Interviewer: What is the target, and where does the binder sit?

Designer: It is a DUF488 domain-containing protein from Nitrospirota. The site combines helices with a stretch of loop, and the binder is a nanobody.

Interviewer: The target sequence is: MRLITRSFDNIPPEDQGYTVYAISTTKPQRYRDVTILWLFVPTYDAQIEYNKTKDSNKLNERMITILKHRASAIEDWVKSNSNAKICLVCWENLASCHRKLVADAIREAGEKAGVSVIVDIG

The starting nanobody, numbered straight along its chain, is: QVQLVESGGGLVRTGGSLRLSCAASGSNSSFSLFKWYRQAPGLQREWIATIDDDDTVYYASSVEGRFTGSRENEETVYLYLNNLEPEDTAVYYCEVLDLVSNRFYWGQGTQVTVSS

Computed backbone of the complex, before any changes:
């Protein structure tokens, strides 16, 4: 598996062969047709809390717990996508711990499943 | 193959109460984000509640204080309908997200009829 993470402003050109998924519940209008990959989207309460407090550290804590709960589903997803080139996108242009946390969870699932995962966090 | 079945609807008088159930099933599934909707005749489907993975429930203003959502387990949720009024007459639908298939599934609905 080849995995990259990007913001919506930095989606790679189509000729690079990445399948693009959003890991946020909202998308820019120009990207309304990008499939949301719900497996890596924060739970509804985590999103509401972040919108209220703007506390990125708390969102990261919630996301770690969410990804641990989803670990079996993530491992199955990694096995099913072992030969894929995947780009995960969300809104933040800064290195979001959410994108990094997701990438770390995918890499860990790959190690557990015996799947090679090459990661480029952007 | 995910199946989602609502139950518990029926005929009840104004001021009465009902408990609706939503049961999801499927091999190799991981269910998240249960939602309740209703559709009255001639109207658009209306969101009424969301039950999150941590058992937190969010309500539409039209039902807040009268309806209560809860989770029994990963596969089953309830909606308690209290102080029912004729305007609550609708088909009630459950929607669930399966994280493994990355798809939303709907049930067939359960009819709630509130008489005066």
């Amino acid at each position: 598996m080849r995995l990259i993470t990007r913001s919506f402003d930095n989606i790679p050109p189509e000729d690079q062969g990445y399948t693009v998924y959003a890991i946020s519940t909202t998308k820019p209008q120009r990207y309304r047709d990008v499939t949301i990959l719900w497996l890596f989207v924060p739970t509804y309460d985590a999103q509401i809390e972040y919108n209220k407090t703007k506390d990125s550290n708390k969102l990261n804590e919630r996301m770690i717990t969410i990804l641990k709960h989803r670990a079996s589903a993530i491992e199955d997803w990694v096995k099913s996508n072992s030969n894929a080139k995947i780009c995960l996108v969300c809104w933040e242009n800064l290195a979001s711990c959410h994108r990094k946390l997701v990438a770390d969870a995918i890499r860990e699932a790959g190690e557990k499943a015996g799947v090679s995962v090459i990661v480029d966090i952007g | 193959q995910v199946q989602l079945v609502e139950s518990g609807g029926g005929l009840v008088r104004t001021g009465g109460s009902l408990r609706l159930s939503c049961a999801a099933s499927g091999s190799n599934s991981s269910f998240s984000l249960f939602k309740w909707y209703r559709q009255a005749p001639g109207l658009q489907r209306e969101w009424i509640a969301t039950i999150d993975d941590d058992d937190t429930v969010y309500y539409a203003s039209s039902v807040e204080g009268r309806f209560t959502g809860s989770r029994e387990n990963e596969e089953t949720v309830y909606l308690y309908l209290n102080n029912l009024e004729p305007e609550d007459t609708a088909v009630y639908y459950c929607e669930v997200l399966d994280l493994v298939s990355n798809r939303f599934y709907w049930g067939q609905g359960t009819q709630v009829t509130v008489s005066s």

How much of this is measured?

Designer: None of it: the structures and binding outcomes are all predictions, with no experiments behind them. Each variant makes swaps in the template, the best nanobody so far, and is compared with it.

Interviewer: In CDR1, Leu33 grazes the target's Tyr44. In CDR2, Asp53 rests on target Thr43 and forms a salt bridge with Arg70. Is L33F/D53S predicted to bind more strongly?

Designer: No, more weakly. Phe33 reaches target Thr43, but Ser53 only brushes it. Losing the salt bridge may be the cost, though the swaps aren't separated.

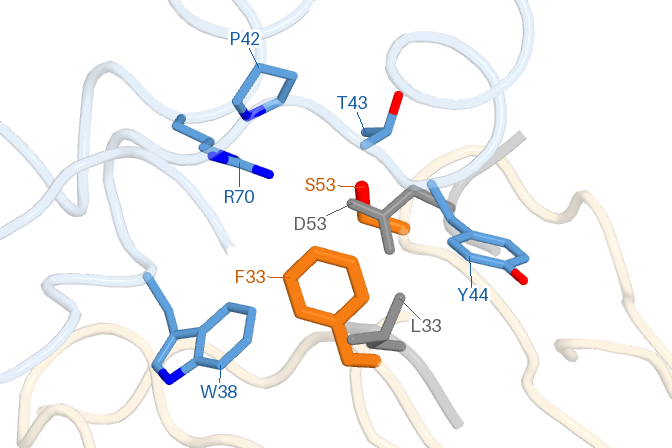
L33F/D53S near target Trp38, Thr43, Tyr44 and Arg70, with old side chains gray, new ones orange and the target blue. Each close-up shows one of several predicted models, with close polar atoms joined by dashes; only those that persist from model to model count as bonds in the text.

Interviewer: CDR2's Asp54 pairs with the target's Arg62 but lies near its like-charged Asp45. Is D54M a gain, loss or wash?

Designer: A predicted gain, and the new template. Met54 lies against target Thr43 and His69. The binder's Asp53 gains a backbone hydrogen bond with that histidine, while its Asp52 loses bonds to the target backbone. Nonpolar packing and less repulsion probably outweigh the lost salt bridge.

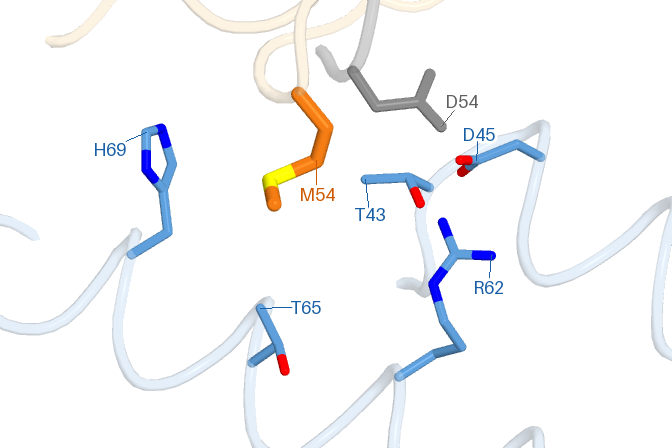
D54M beside target Thr43, Asp45, Arg62 and His69.

Interviewer: CDR2's Thr56 touches target Asp45, and CDR3's Leu99 sits against target Trp38, Leu39 and Arg70. How does T56A/L99A fare?

Designer: Better in the prediction, so it becomes the template. Neither alanine touches much, but the binder's Ser30 and Val100 now reach target Ala73 and Asp76, as some contacts with Tyr44 disappear. Smaller side chains may let the loops resettle, though neither swap can be credited alone.

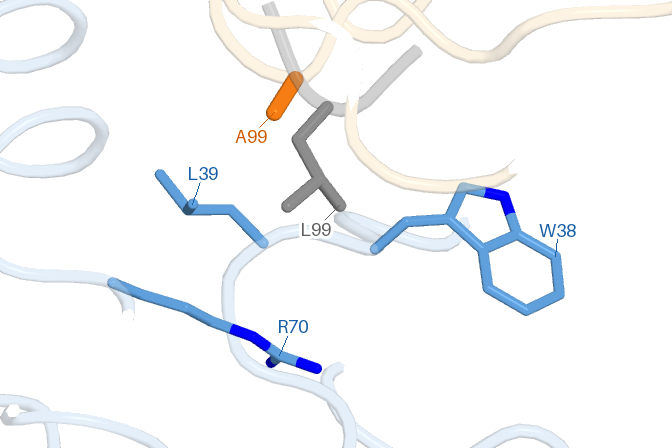
L99A beside target Trp38, Leu39 and Arg70.

Interviewer: The binder's Tyr58 leans on target Tyr44 and hydrogen-bonds to the Asp45 backbone. What does Y58T do?

Designer: It sharply impairs predicted binding. Thr58 still touches the target's tyrosine, but the hydrogen bond goes, probably because threonine's hydroxyl cannot reach as far.

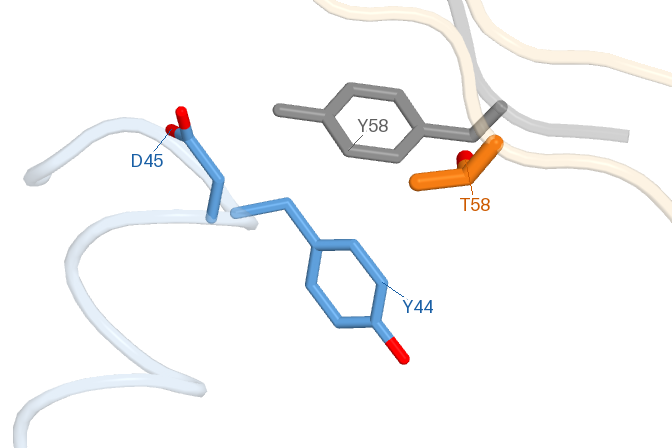
Y58T beside target Tyr44 and Asp45.

Interviewer: CDR1's Asn28 hydrogen-bonds to target Ser80. CDR3's Asn102 bonds to the backbone of target Ile36 and Trp38 and touches Leu37. Could N28W/N102F cost some grip?

Designer: Yes, the predicted grip loosens greatly, and no reliable pose emerges. Phenylalanine's side chain cannot make those backbone bonds, though the bulky tryptophan could also be responsible.

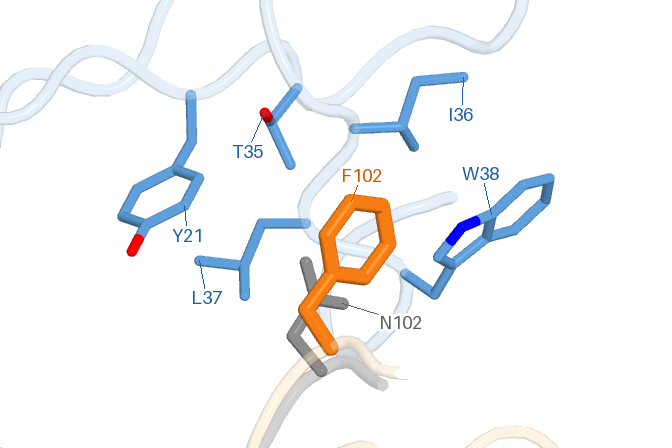
N102F, laid onto the template's pose, near target Ile36, Leu37 and Trp38.

Interviewer: The binder's Asp53 engages target His69 and Arg70, while its Tyr58 holds Tyr44 and Asp45. Does D53N/Y58M leave affinity intact?

Designer: No, predicted affinity drops steeply, and the placement becomes uncertain. Asparagine lacks the charge for a salt bridge and methionine lacks the hydroxyl, so either loss could matter.

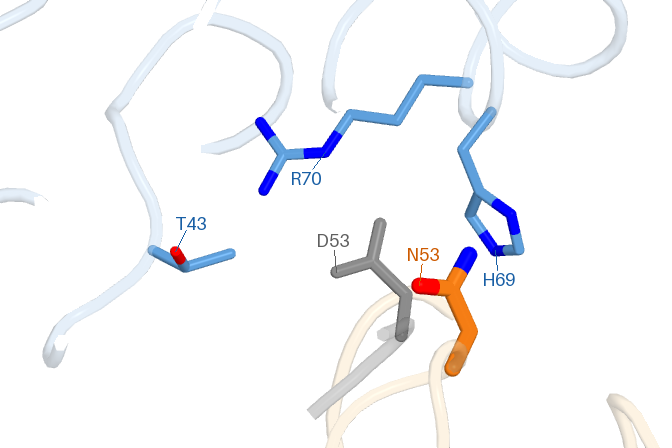
D53N, laid onto the template's pose, near target Thr43, His69 and Arg70.

Interviewer: D53Y/F104W replaces that same aspartate along with CDR3's Phe104, which rests on target Trp38. Is this a stronger binder?

Designer: No, it is predicted to be much weaker, and it adopts a different pose. Tyr53 touches target Thr25, Trp38, Val41, Thr43, Tyr44 and Gln47 and bonds to the backbone from Pro42 to Tyr44, while Trp104 finds no lasting contact. One well-connected residue apparently cannot make up for the former arrangement.

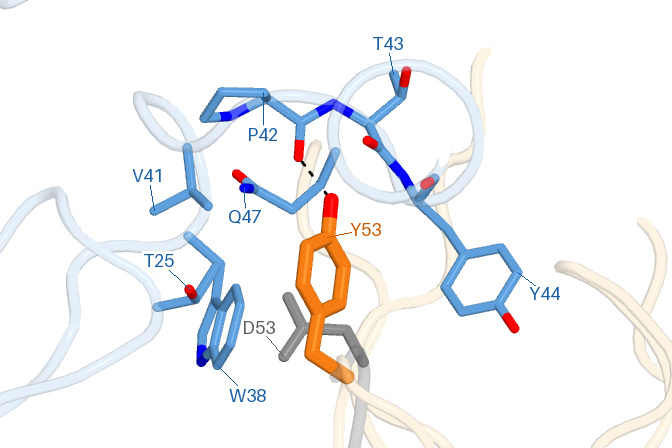
D53Y, with the old binder laid onto the new pose, among target Trp38, Pro42, Thr43 and Tyr44.

Interviewer: The binder's Asn102 bonds to the backbone of target Ile36 and Trp38. Is N102D a gain, loss or wash?

Designer: A large predicted loss, with no trustworthy pose. Aspartate has nearly the same shape, but it brings a charge and cannot donate a side-chain hydrogen bond. That suggests the target backbone needs the neutral amide.

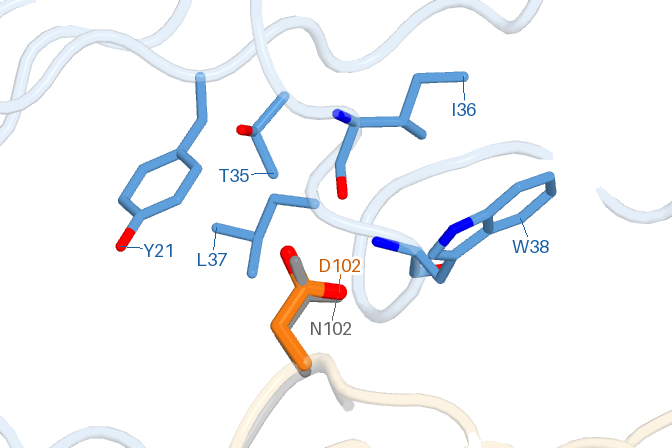
N102D, laid onto the template's pose, near target Ile36, Leu37 and Trp38.

Interviewer: CDR2's Asp52 sits close to the target's Asp45, another negative charge. How does D52S fare?

Designer: Far worse in the prediction, without a settled pose. Removing repulsion ought to help, so the contacts don't explain this. Perhaps the aspartate supports the shape of CDR2.

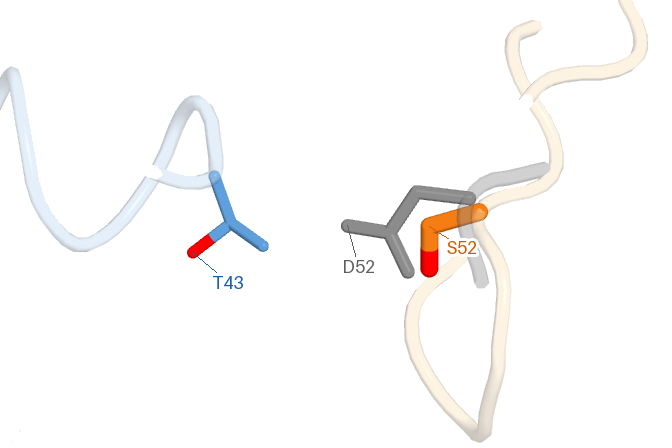
D52S, laid onto the template's pose, near target Thr43.

Interviewer: The binder's Asp53 meets target His69 and Arg70, and CDR3's Leu97 touches target Trp38. What does D53T/L97M do?

Designer: It badly impairs predicted binding and leaves the pose unresolved. Again the charge facing the arginine is gone, a plausible cause, although Met97 may contribute.

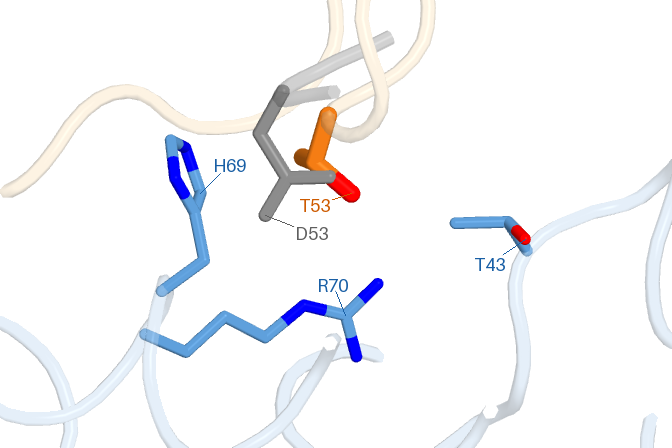
D53T, laid onto the template's pose, near target Thr43, His69 and Arg70.

Interviewer: The binder's Tyr58 holds target Tyr44 and Asp45, while its Ala99 just brushes Leu39 and Trp77. Could Y58I/A99S cost some grip?

Designer: Yes, the modelled grip loosens. Ile58 stays against target Tyr44, which the binder's Leu33 and Thr50 also reach, and Ser99 meets target Leu39. But the bond to the Asp45 backbone is missing, as with Y58T, and extra packing seemingly doesn't replace it.

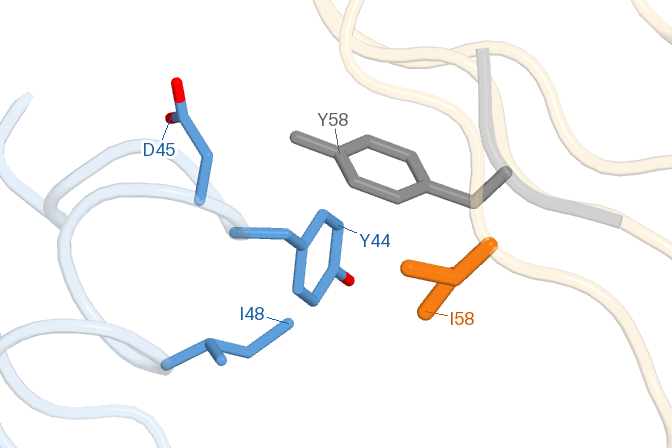
Y58I beside target Tyr44, Asp45 and Ile48.

Interviewer: The binder's Met54 lies on target Thr43 and His69, and its Ala99 still touches little. Does M54T/A99L leave affinity intact?

Designer: No, predicted affinity drops. Thr54 hydrogen-bonds to target Asp45, and Leu99 regains Trp38, Leu39 and Arg70. However, the pose shifts, losing the backbone bond with target His69 and the contacts with Ala73 and Asp76. Drifting from that helix may explain the drop, and either swap could drive it.

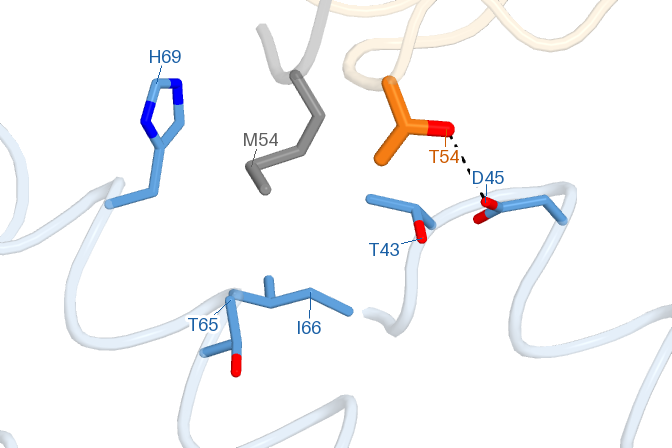
M54T beside target Thr43, Asp45, Ile66 and His69.

Interviewer: Besides bonding to the target backbone, the binder's Asn102 touches target Leu37. Is N102I a stronger binder?

Designer: No, it is predicted to be far weaker, with no dependable pose. Isoleucine could suit a neighboring leucine, but it probably leaves the backbone's polar groups without partners.

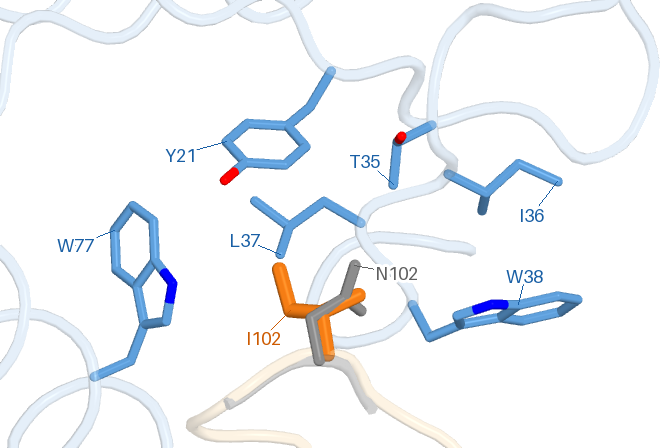
N102I, laid onto the template's pose, near target Ile36, Leu37, Trp38 and Trp77.

Interviewer: V100M/N102M changes that asparagine together with CDR3's Val100, which rests on target Asp76. Gain, loss or wash?

Designer: A heavy predicted loss, with the placement in doubt. Methionine is flexible but has no amide, so the missing backbone bonds could be explanation enough. Met100's own effect is unclear.

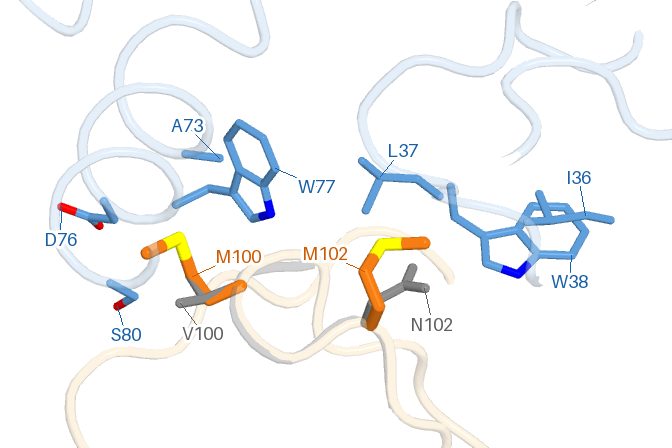
V100M/N102M, laid onto the template's pose, near target Ile36, Trp38, Asp76 and Trp77.

Interviewer: How does V100H fare, changing only the valine against target Asp76?

Designer: Much worse in the prediction, and no convincing pose is found. Histidine could in principle bond to an aspartate, but its ring may be too large for this spot on the helix.

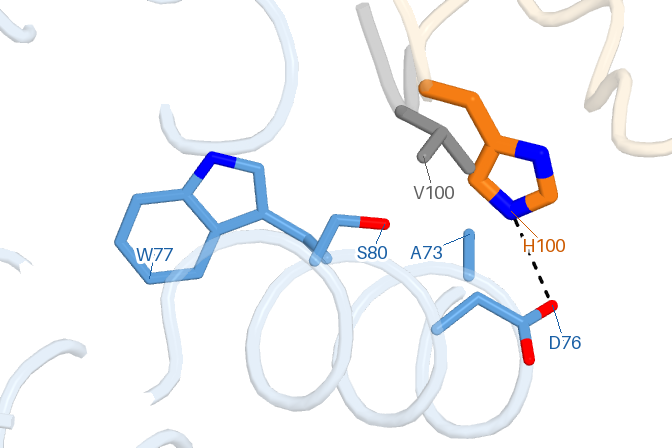
V100H beside target Ala73, Asp76, Trp77 and Ser80.

Interviewer: The binder's Phe34 has no stable target contact, and its Ala99 skims target Leu39 and Trp77. What does F34K/A99F do?

Designer: It enhances predicted binding and becomes the template. Phe99 lies against target Trp38, Leu39 and Arg70. The binder's Phe31 now meets target His69, Arg70 and Ala73, while its Ser30 leaves Ala73. Aromatic packing may help, but Leu99 touched the same three residues, and Lys34, though it makes no steady contact, could act indirectly.

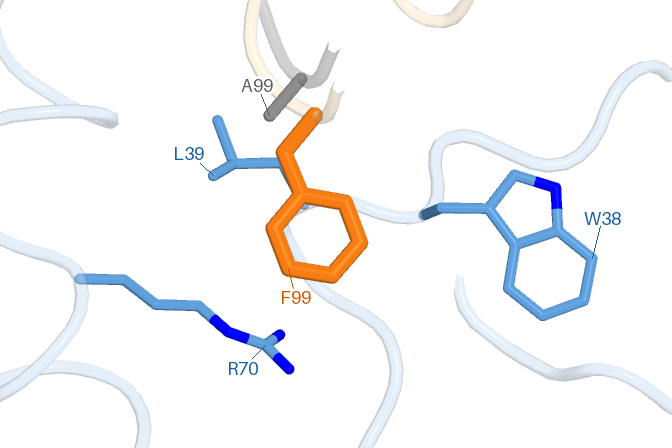
A99F beside target Trp38, Leu39 and Arg70.

Interviewer: Which design is best overall?

Designer: The one carrying F34K/D54M/T56A/L99F relative to the start. It is predicted to bind far better, with a confidently modelled interface.

Its sequence is: QVQLVESGGGLVRTGGSLRLSCAASGSNSSFSLKKWYRQAPGLQREWIATIDDMDAVYYASSVEGRFTGSRENEETVYLYLNNLEPEDTAVYYCEVLDFVSNRFYWGQGTQVTVSS

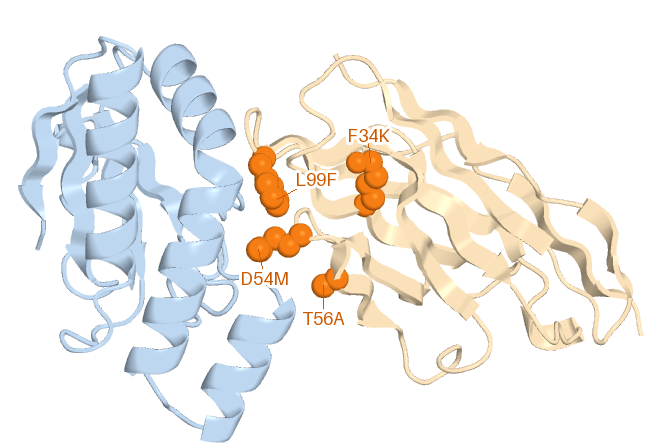
The final complex, with the target pale blue, the binder pale orange and side chains that differ from the start as orange spheres.

Interviewer: So what does this target want from a binder?

Designer: The predictions favor precise polar contacts surrounded by nonpolar packing. On the binder, that means Asn102's amide against the backbone of target Ile36 and Trp38, and Tyr58 reaching target Tyr44 and Asp45. They also favor Asp53 opposite target Arg70, although it was only ever replaced alongside another swap.

For packing, they favor Met54 against target Thr43, Ile66 and His69, and a compact Val100 by target Ala73 and Asp76. The best design also covers target Trp38 with Leu33, Leu97 and Phe99, and sets Phe31 against the helix around target Arg70.

They argue against replacing the binder's Asn102 with an acidic or nonpolar residue, shortening Tyr58, or putting histidine at 100. Nor should every like-charge pair be removed on sight: near target Asp45, replacing the binder's Asp54 with methionine is predicted to help, while replacing its Asp52 with serine is predicted to do serious harm.